# Reshaping a nanobody against nucleoside 2-deoxyribosyltransferase

The target is a bacterial nucleoside 2-deoxyribosyltransferase, an enzyme that moves deoxyribose between bases.

Target sequence: MKIYLAGPLFSDSERAWLAGMKRQMEYISPDITVIWPYDLIPRDHPEAHDRRKIFELCRSHLDEVDVLVCVLDGPQVDDGTAWEIGYFYSKYANRLPVIGIRTDFRSAGETEHSVVNAMIECSCSKIVHSSNELLTALAHLSLA

The site comprises a helical stretch from Gly20 to Ile28, the loop residues Ser29 and Pro30, and a helical face from Ser131 to Leu143.

The binder is a nanobody, numbered sequentially along its chain, with binding loops CDR1, CDR2 and CDR3.

Starting sequence: EVQLVESGGGLVQAGGSLRLSCVASGITIDDDGMAWYRQPPGNERDWVATIVFDTLIYADSVKGRFTVSRDNAKNTLYLQMNSLEPEDTATYYCWDRLENIWGQGTLVTVSS

Structure prediction before any mutation:
Amino acid sequence: MKIYLAGPLFSDSERAWLAGMKRQMEYISPDITVIWPYDLIPRDHPEAHDRRKIFELCRSHLDEVDVLVCVLDGPQVDDGTAWEIGYFYSKYANRLPVIGIRTDFRSAGETEHSVVNAMIECSCSKIVHSSNELLTALAHLSLA
Amino acid sequence: EVQLVESGGGLVQAGGSLRLSCVASGITIDDDGMAWYRQPPGNERDWVATIVFDTLIYADSVKGRFTVSRDNAKNTLYLQMNSLEPEDTATYYCWDRLENIWGQGTLVTVSS
Repeated sequence: MKIYLAGPLFSDSERAWLAGMKRQMEYISPDITVIWPYDLIPRDHPEAHDRRKIFELCRSHLDEVDVLVCVLDGPQVDDGTAWEIGYFYSKYANRLPVIGIRTDFRSAGETEHSVVNAMIECSCSKIVHSSNELLTALAHLSLA
Repeated sequence: EVQLVESGGGLVQAGGSLRLSCVASGITIDDDGMAWYRQPPGNERDWVATIVFDTLIYADSVKGRFTVSRDNAKNTLYLQMNSLEPEDTATYYCWDRLENIWGQGTLVTVSS
């Protein structure tokens, strides 16, 4: 089962947390592979500065995965992550799951009844609120 | 050499209980991803339960009846099976994520 891990990559803490999540998800089963955009091009490679190449590589991997896992933390969902959700949803949501994870206590929704923007919230098959809930959901998809 | 050895299988009547053990040697199972699988006679191997760090995850068919646990002092993974049904008859296997290895299996037979 291939998983695309979408989330913000701008700070050391964001990258460290996503690296930890990637490891935990891969520990569920030998059949799980996590595609994490940060790993796709080494940071010292010339292509790491080519925005078109980075875009094309990320988009092509979204076409290859079985599951989208997207980090929804922050005062607003990251715009790159939101785009990846929209792309994957429009093509695959009728048969492939979108699992959001939001550990942020702050609401980023439009109303008192929403966690994040409606376009993002309704694009998710499920929104979980901890790493344990995420691992549980992925195990049921992979192993059941 | 890394090995997993299952034990505790046997014949039990429906409604009964068994506890399976998986003893690891050559590795430490602390914080490892480990799982129980089962292979019913003439069928493919099915997932039963997984432990990843502190997260315990069960297949729907066994949830509420089976409990997985880990004893780090004994380097052992356990599967407590309660309210056993004839459909639980299978060879039960332990699996380790870090080494990607399987035990030899232990047979559980549940009679009606």

All structures and outcomes here are computed from models of the interface, and none is measured. Each variant is compared with the template, the best design so far, and its swaps carry forward only if it replaces that template.

## Arg97 to Gly, Leu98 to Glu

Both binder residues lie in CDR3, and their contacts are unknown because the starting design has no reliable pose. What comes of removing a positive charge and adding a negative one?

Predicted affinity rises sharply, and this variant becomes the template. Glu98 hydrogen-bonds to the target's Tyr27 and rests against it, while Gly97 grazes it. Losing arginine's bulk may let the loop approach, though either swap could be responsible.

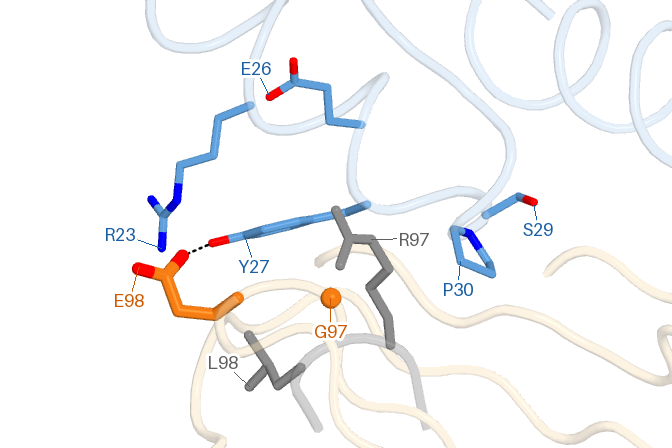
Arg97 to Gly and Leu98 to Glu near Tyr27, with old side chains gray, new ones orange and target residues blue. These views use one predicted model apiece and draw its polar contacts as dashes; a bond that most other predictions lack is treated as absent in the text.

## Asp32 to Glu, Tyr58 to Arg

Asp32 in CDR1 brushes the target's Tyr27, and Tyr58 in CDR2 brushes its His140. Do such light contacts matter?

Predicted affinity is essentially unchanged, so the template stays. Glu32 still only skims Tyr27, and Arg58 finds no stable partner, suggesting that both sit at the margin of this pose.

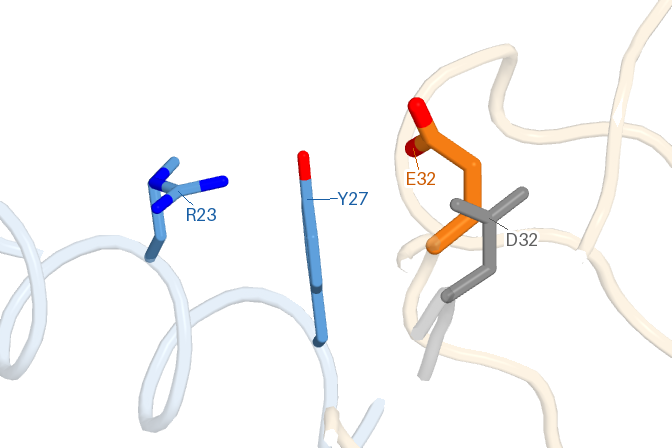
Asp32 to Glu, with target Arg23 and Tyr27.

## Ile57 to Val, Trp95 to Gly

Ile57 in CDR2 lies against the target's Leu135, Thr136 and Ala139. Trp95 in CDR3 covers target residues Tyr27 through Pro30. Can both be smaller?

The variant is predicted to bind far worse and has no dependable pose. Trimming one carbon and deleting a whole ring system probably strips nonpolar cover from both parts of the site.

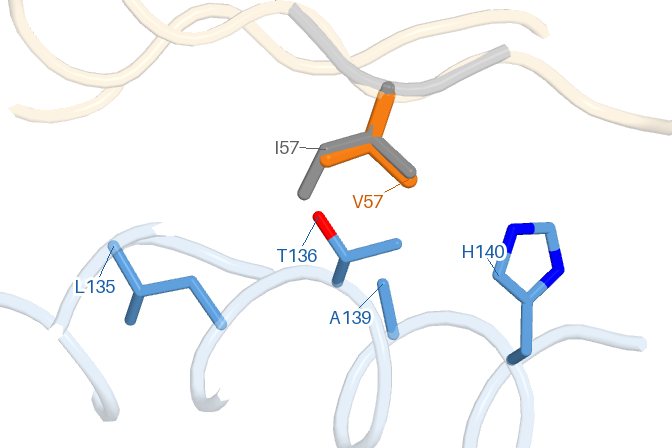
Ile57 to Val laid onto the template's pose, with target Leu135, Thr136 and Ala139.

## Thr55 to Tyr, Glu98 to Phe, Asn100 to Asp

Thr55 in CDR2 meets the target's Asn132 and Leu135, Glu98 bonds to Tyr27, and Asn100 in CDR3 grazes Pro30. How do two rings and a relocated charge fare?

Predicted affinity falls steeply, and no clear pose emerges. Tyrosine may crowd the helix, and phenylalanine cannot make glutamate's hydrogen bond, but the effects cannot be separated.

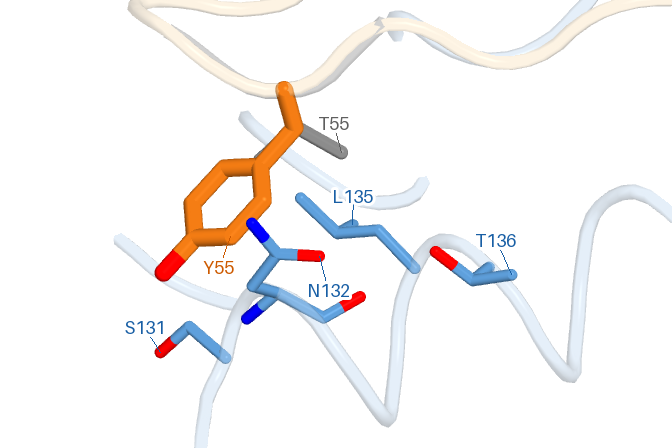
Thr55 to Tyr laid onto the template's pose, with target Asn132 and Leu135.

## Gly33 to Glu, Asn100 to Leu

Gly33 in CDR1 just reaches the target's Tyr27, as Asn100 does Pro30. Is there room for larger side chains?

Predicted binding is much worse, with no trustworthy pose. Glutamate might bring bulk and charge into a tight space, although Leu100 could also contribute.

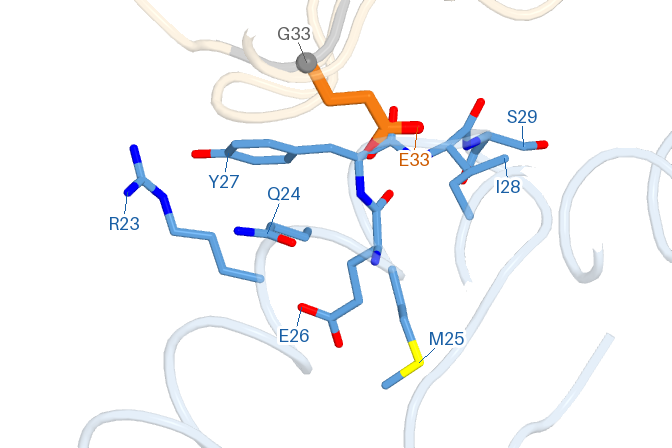
Gly33 to Glu laid onto the template's pose, with target residues Arg23 through Ser29.

## Gly33 to Ser, Gly97 to Ser

Both binder glycines lightly touch the target's Tyr27. What does a small side chain on each do?

Predicted affinity falls. Both serines press against Tyr27, but the binder's Val52 loses that residue and its Thr55 loses Leu135. The added contact seems to come at CDR2's expense.

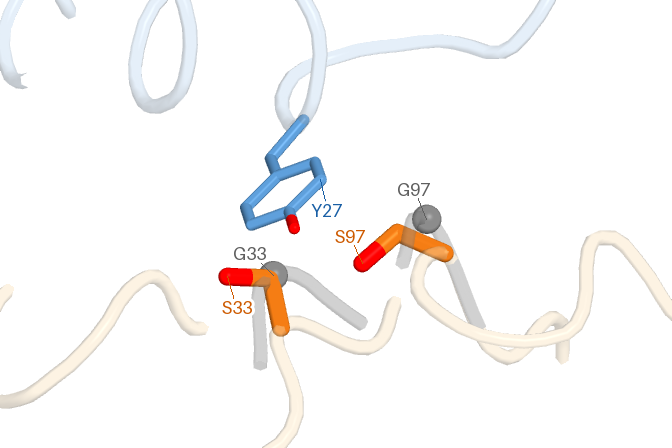
Gly33 to Ser and Gly97 to Ser, with target Tyr27.

## Thr55 to Ser, Trp95 to Met

Thr55 rests on the target's Asn132 and Leu135, and Trp95 spans Tyr27 to Pro30. Will smaller residues of related character serve?

This variant is predicted to bind far worse, and its placement is uncertain. Serine lacks threonine's methyl group and methionine lacks tryptophan's broad face, so either contact could suffer.

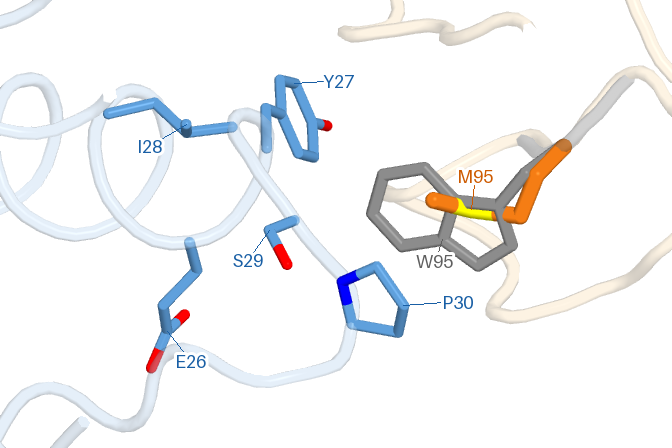
Trp95 to Met laid onto the template's pose, with target Tyr27 through Pro30.

## Gly33 to Pro, Tyr58 to Leu

Gly33 skims the target's Tyr27, and Tyr58 skims His140. What follows from a stiffer CDR1 and a leucine in place of the ring?

Predicted affinity falls as the pose shifts. Pro33 now meets the target's Leu135, and Leu58 has no lasting contact. The binder's Val52 loses Gln24 and Tyr27, and its Thr55 loses Leu135. Proline may reshape CDR1 enough to displace CDR2.

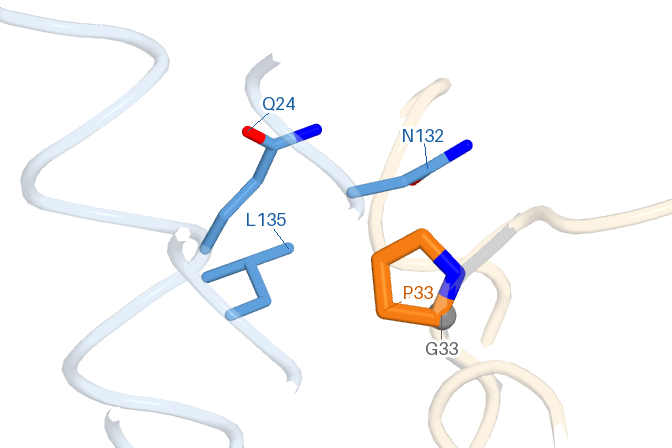
Gly33 to Pro, the old binder laid onto the new pose, with target Gln24, Asn132 and Leu135.

## Thr50 to Asp, Phe53 to Ala

In CDR2, Thr50 lies against the target's Ile28 and hydrogen-bonds to its backbone, while Phe53 leans on Gln24. What happens with an added charge and one ring fewer?

The variant is predicted to bind worse, in a different pose. Asp50 hydrogen-bonds to the target's His61, and Ala53 grazes the target's Thr33. A charge beside nonpolar Ile28, or the missing ring, may disfavor the earlier arrangement.

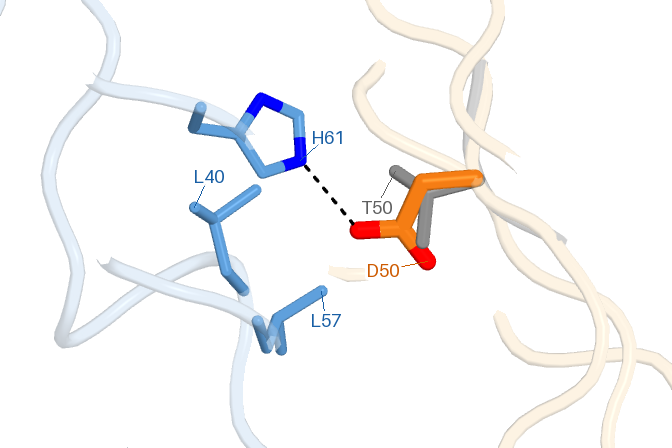
Thr50 to Asp, the old binder laid onto the new pose, with target Leu40, Leu57 and His61.

## Thr50 to Asn, Trp95 to Leu

Thr50 and Trp95 both contact the target's Ile28, and the tryptophan extends over Tyr27, Ser29 and Pro30. Can an amide and a branched hydrocarbon stand in?

Predicted affinity falls a long way, leaving no reliable pose. Leucine, like glycine and methionine, probably covers too little at position 95, though each came with another swap.

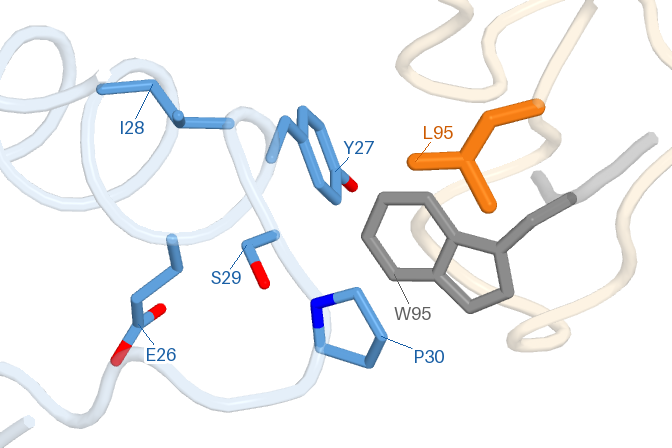
Trp95 to Leu, with target Tyr27 through Pro30.

## Asp32 to Glu, Phe53 to Met

Asp32 brushes the target's Tyr27, and Phe53 sits against Gln24. How does a longer acid work alongside a flexible nonpolar chain?

The variant is predicted to bind better and becomes the template. Met53 keeps the Gln24 contact, Glu32 still only brushes Tyr27, and the binder's Glu98 loses its hydrogen bond to Tyr27. These contacts do not explain the gain.

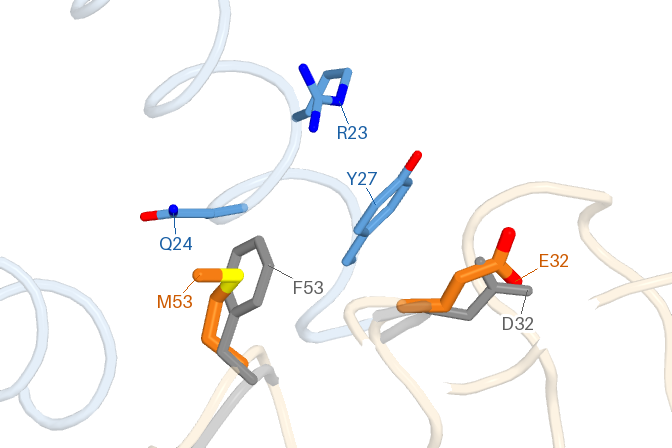
Phe53 to Met and Asp32 to Glu, with target Arg23, Gln24 and Tyr27.

## Met34 to Tyr, Val52 to Ala, Met53 to Phe

Met34 in CDR1 grazes the target's Tyr27. Val52 contacts Gln24, Tyr27, Ile28 and Leu135, and Met53 contacts Gln24. What if position 52 shrinks while two rings come in?

Predicted affinity rises, giving a new template. Ala52 stays against Gln24 and Tyr27 and bonds to Gln24 through its backbone. The restored Phe53 covers Gly20, Arg23 and Gln24, while Tyr34 makes no consistent target contact.

Elsewhere, the binder's Glu32 gains a salt bridge with Arg23, and its Thr55 a hydrogen bond to Gln24. Its Tyr37 gives up Ser29 and Pro30 and takes over from Thr50 in bonding to Ile28's backbone. The smaller alanine may let CDR2 settle closer to the helix, but no swap is tested alone.

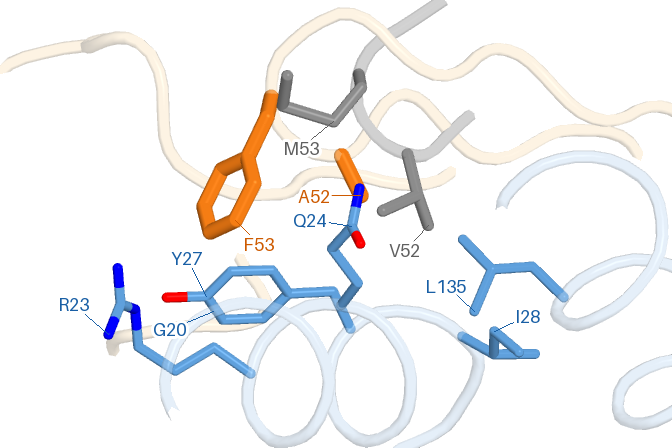
Val52 to Ala and Met53 to Phe, with target Gly20, Arg23, Gln24 and Tyr27.

## Ala35 to Met, Ile57 to Leu, Glu98 to Lys

Ala35 in CDR1 just reaches the target's Tyr27 and Ile28. Ile57 now nestles among Ile28, Asn132, Leu135 and Thr136, and Glu98 rests on Tyr27. Can the interface absorb more bulk, different branching and a reversed charge?

Predicted affinity falls heavily, and the pose becomes uncertain. Methionine may crowd the site, leucine may fit poorly, or lysine may be unwelcome near Tyr27.

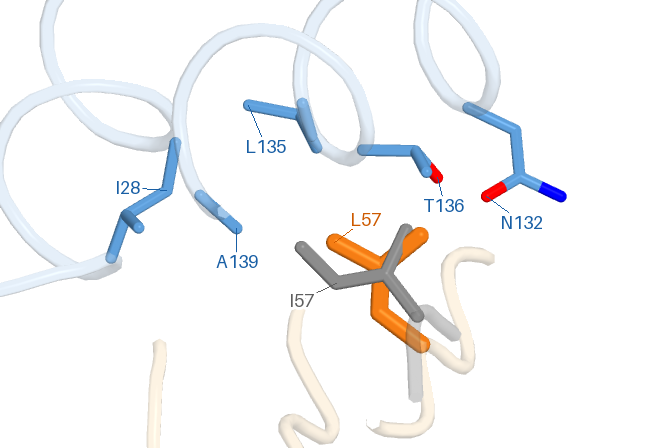
Ile57 to Leu, with target Ile28, Asn132, Leu135 and Thr136.

## Gly33 to Asn, Ile57 to Val

Gly33 skims the target's Tyr27, while Ile57 bridges Ile28 and the helix bearing Leu135. What if one grows and the other shrinks?

The result is predicted to bind much worse, without a convincing pose. Every replacement of Gly33 has accompanied a loss, hinting at a need for little bulk or a flexible backbone. Valine may also leave a gap.

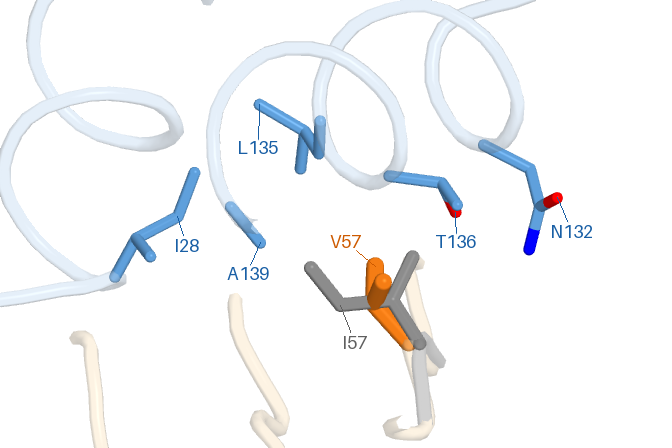
Ile57 to Val laid onto the template's pose, with target Ile28, Leu135 and Thr136.

## Thr50 to Ser, Glu98 to Phe

Thr50 now only brushes the target's Tyr27 and Ile28, and Glu98 lies against Tyr27. Would a smaller alcohol and an aromatic neighbor for that tyrosine suit?

Predicted affinity falls sharply, with no reliable pose. Leucine, phenylalanine and lysine at 98 all occur in poorly placed designs, which suggests a preference for the acid, though Ser50 may share the responsibility.

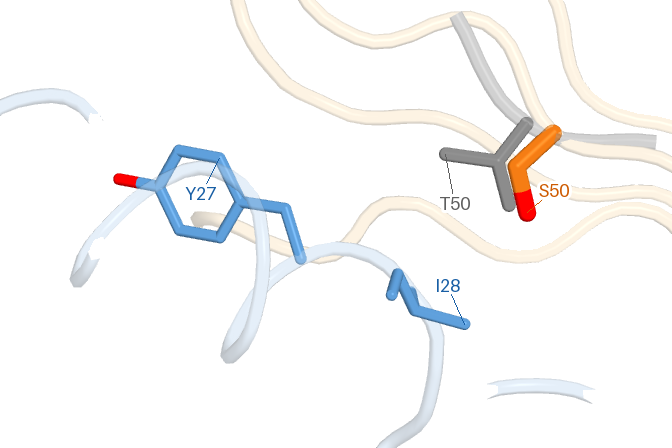
Thr50 to Ser, with target Tyr27 and Ile28.

## Ala52 to Trp, Ile57 to Met

Ala52 sits against the target's Gln24 and Tyr27, bonding to Gln24 through its backbone. Ile57 fits between Ile28 and the Leu135 helix. Can longer side chains reach more surface?

The variant is predicted to bind far worse and has no clear pose. Tryptophan probably cannot fit where alanine approaches so closely, and methionine may not reproduce isoleucine's branched shape.

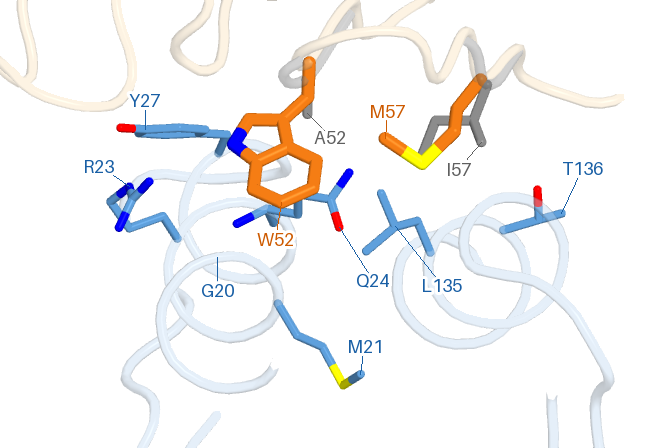
Ile57 to Met and Ala52 to Trp laid onto the template's pose, with target Gln24, Tyr27, Leu135 and Thr136.

## Ile57 to Ser, Gly97 to Ala

Ile57 contacts the target's Ile28, Asn132, Leu135 and Thr136, and Gly97 grazes Tyr27. How do a small polar residue and an extra methyl group fare?

Again predicted affinity falls steeply, and no dependable pose remains. Serine likely leaves nonpolar surface uncovered, while alanine may crowd or stiffen CDR3.

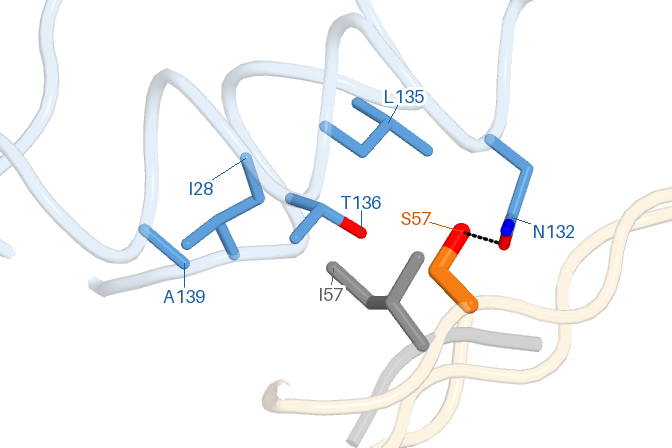
Ile57 to Ser, with target Ile28, Leu135 and Thr136.

## What the predictions favor

The best design carries Glu32, Tyr34, Ala52, Gly97 and Glu98 as its changes from the start. It is predicted to bind far better than the starting nanobody, with a confidently modelled interface.

Final sequence: EVQLVESGGGLVQAGGSLRLSCVASGITIDDEGYAWYRQPPGNERDWVATIAFDTLIYADSVKGRFTVSRDNAKNTLYLQMNSLEPEDTATYYCWDGEENIWGQGTLVTVSS

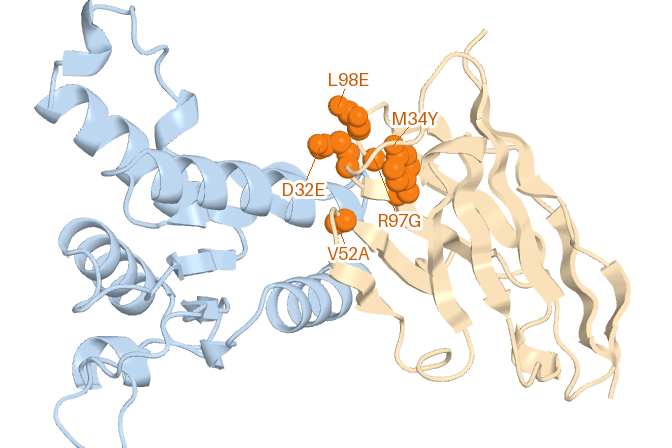
The final complex, with the target pale blue, the binder pale orange and side chains that differ from the start as orange spheres.

The predictions favor broad nonpolar cover on both parts of the site. The binder's Trp95 spans the target's Tyr27 to Pro30, and its Ile57 links Ile28 to Asn132, Leu135 and Thr136. From the framework, Trp47 covers Ala139 and Leu143, and Trp102 covers Pro30.

Along the Gly20 helix, the models favor a small residue at binder position 52 beside a large nonpolar one at 53. Polar contacts complete the fit: binder Glu32 pairs with the target's Arg23 and hydrogen-bonds to Tyr27, against which Glu98 also rests. Binder Ala52 and Thr55 bond to Gln24, Tyr37 to Ile28's backbone, and Leu56's backbone to Asn132.

Because swaps always came in groups, single-position lessons remain inferences. The predictions argue against shrinking Trp95, reshaping Ile57, replacing Thr50, Thr55 or Glu98, and adding bulk at Gly33, Ala52 or Gly97.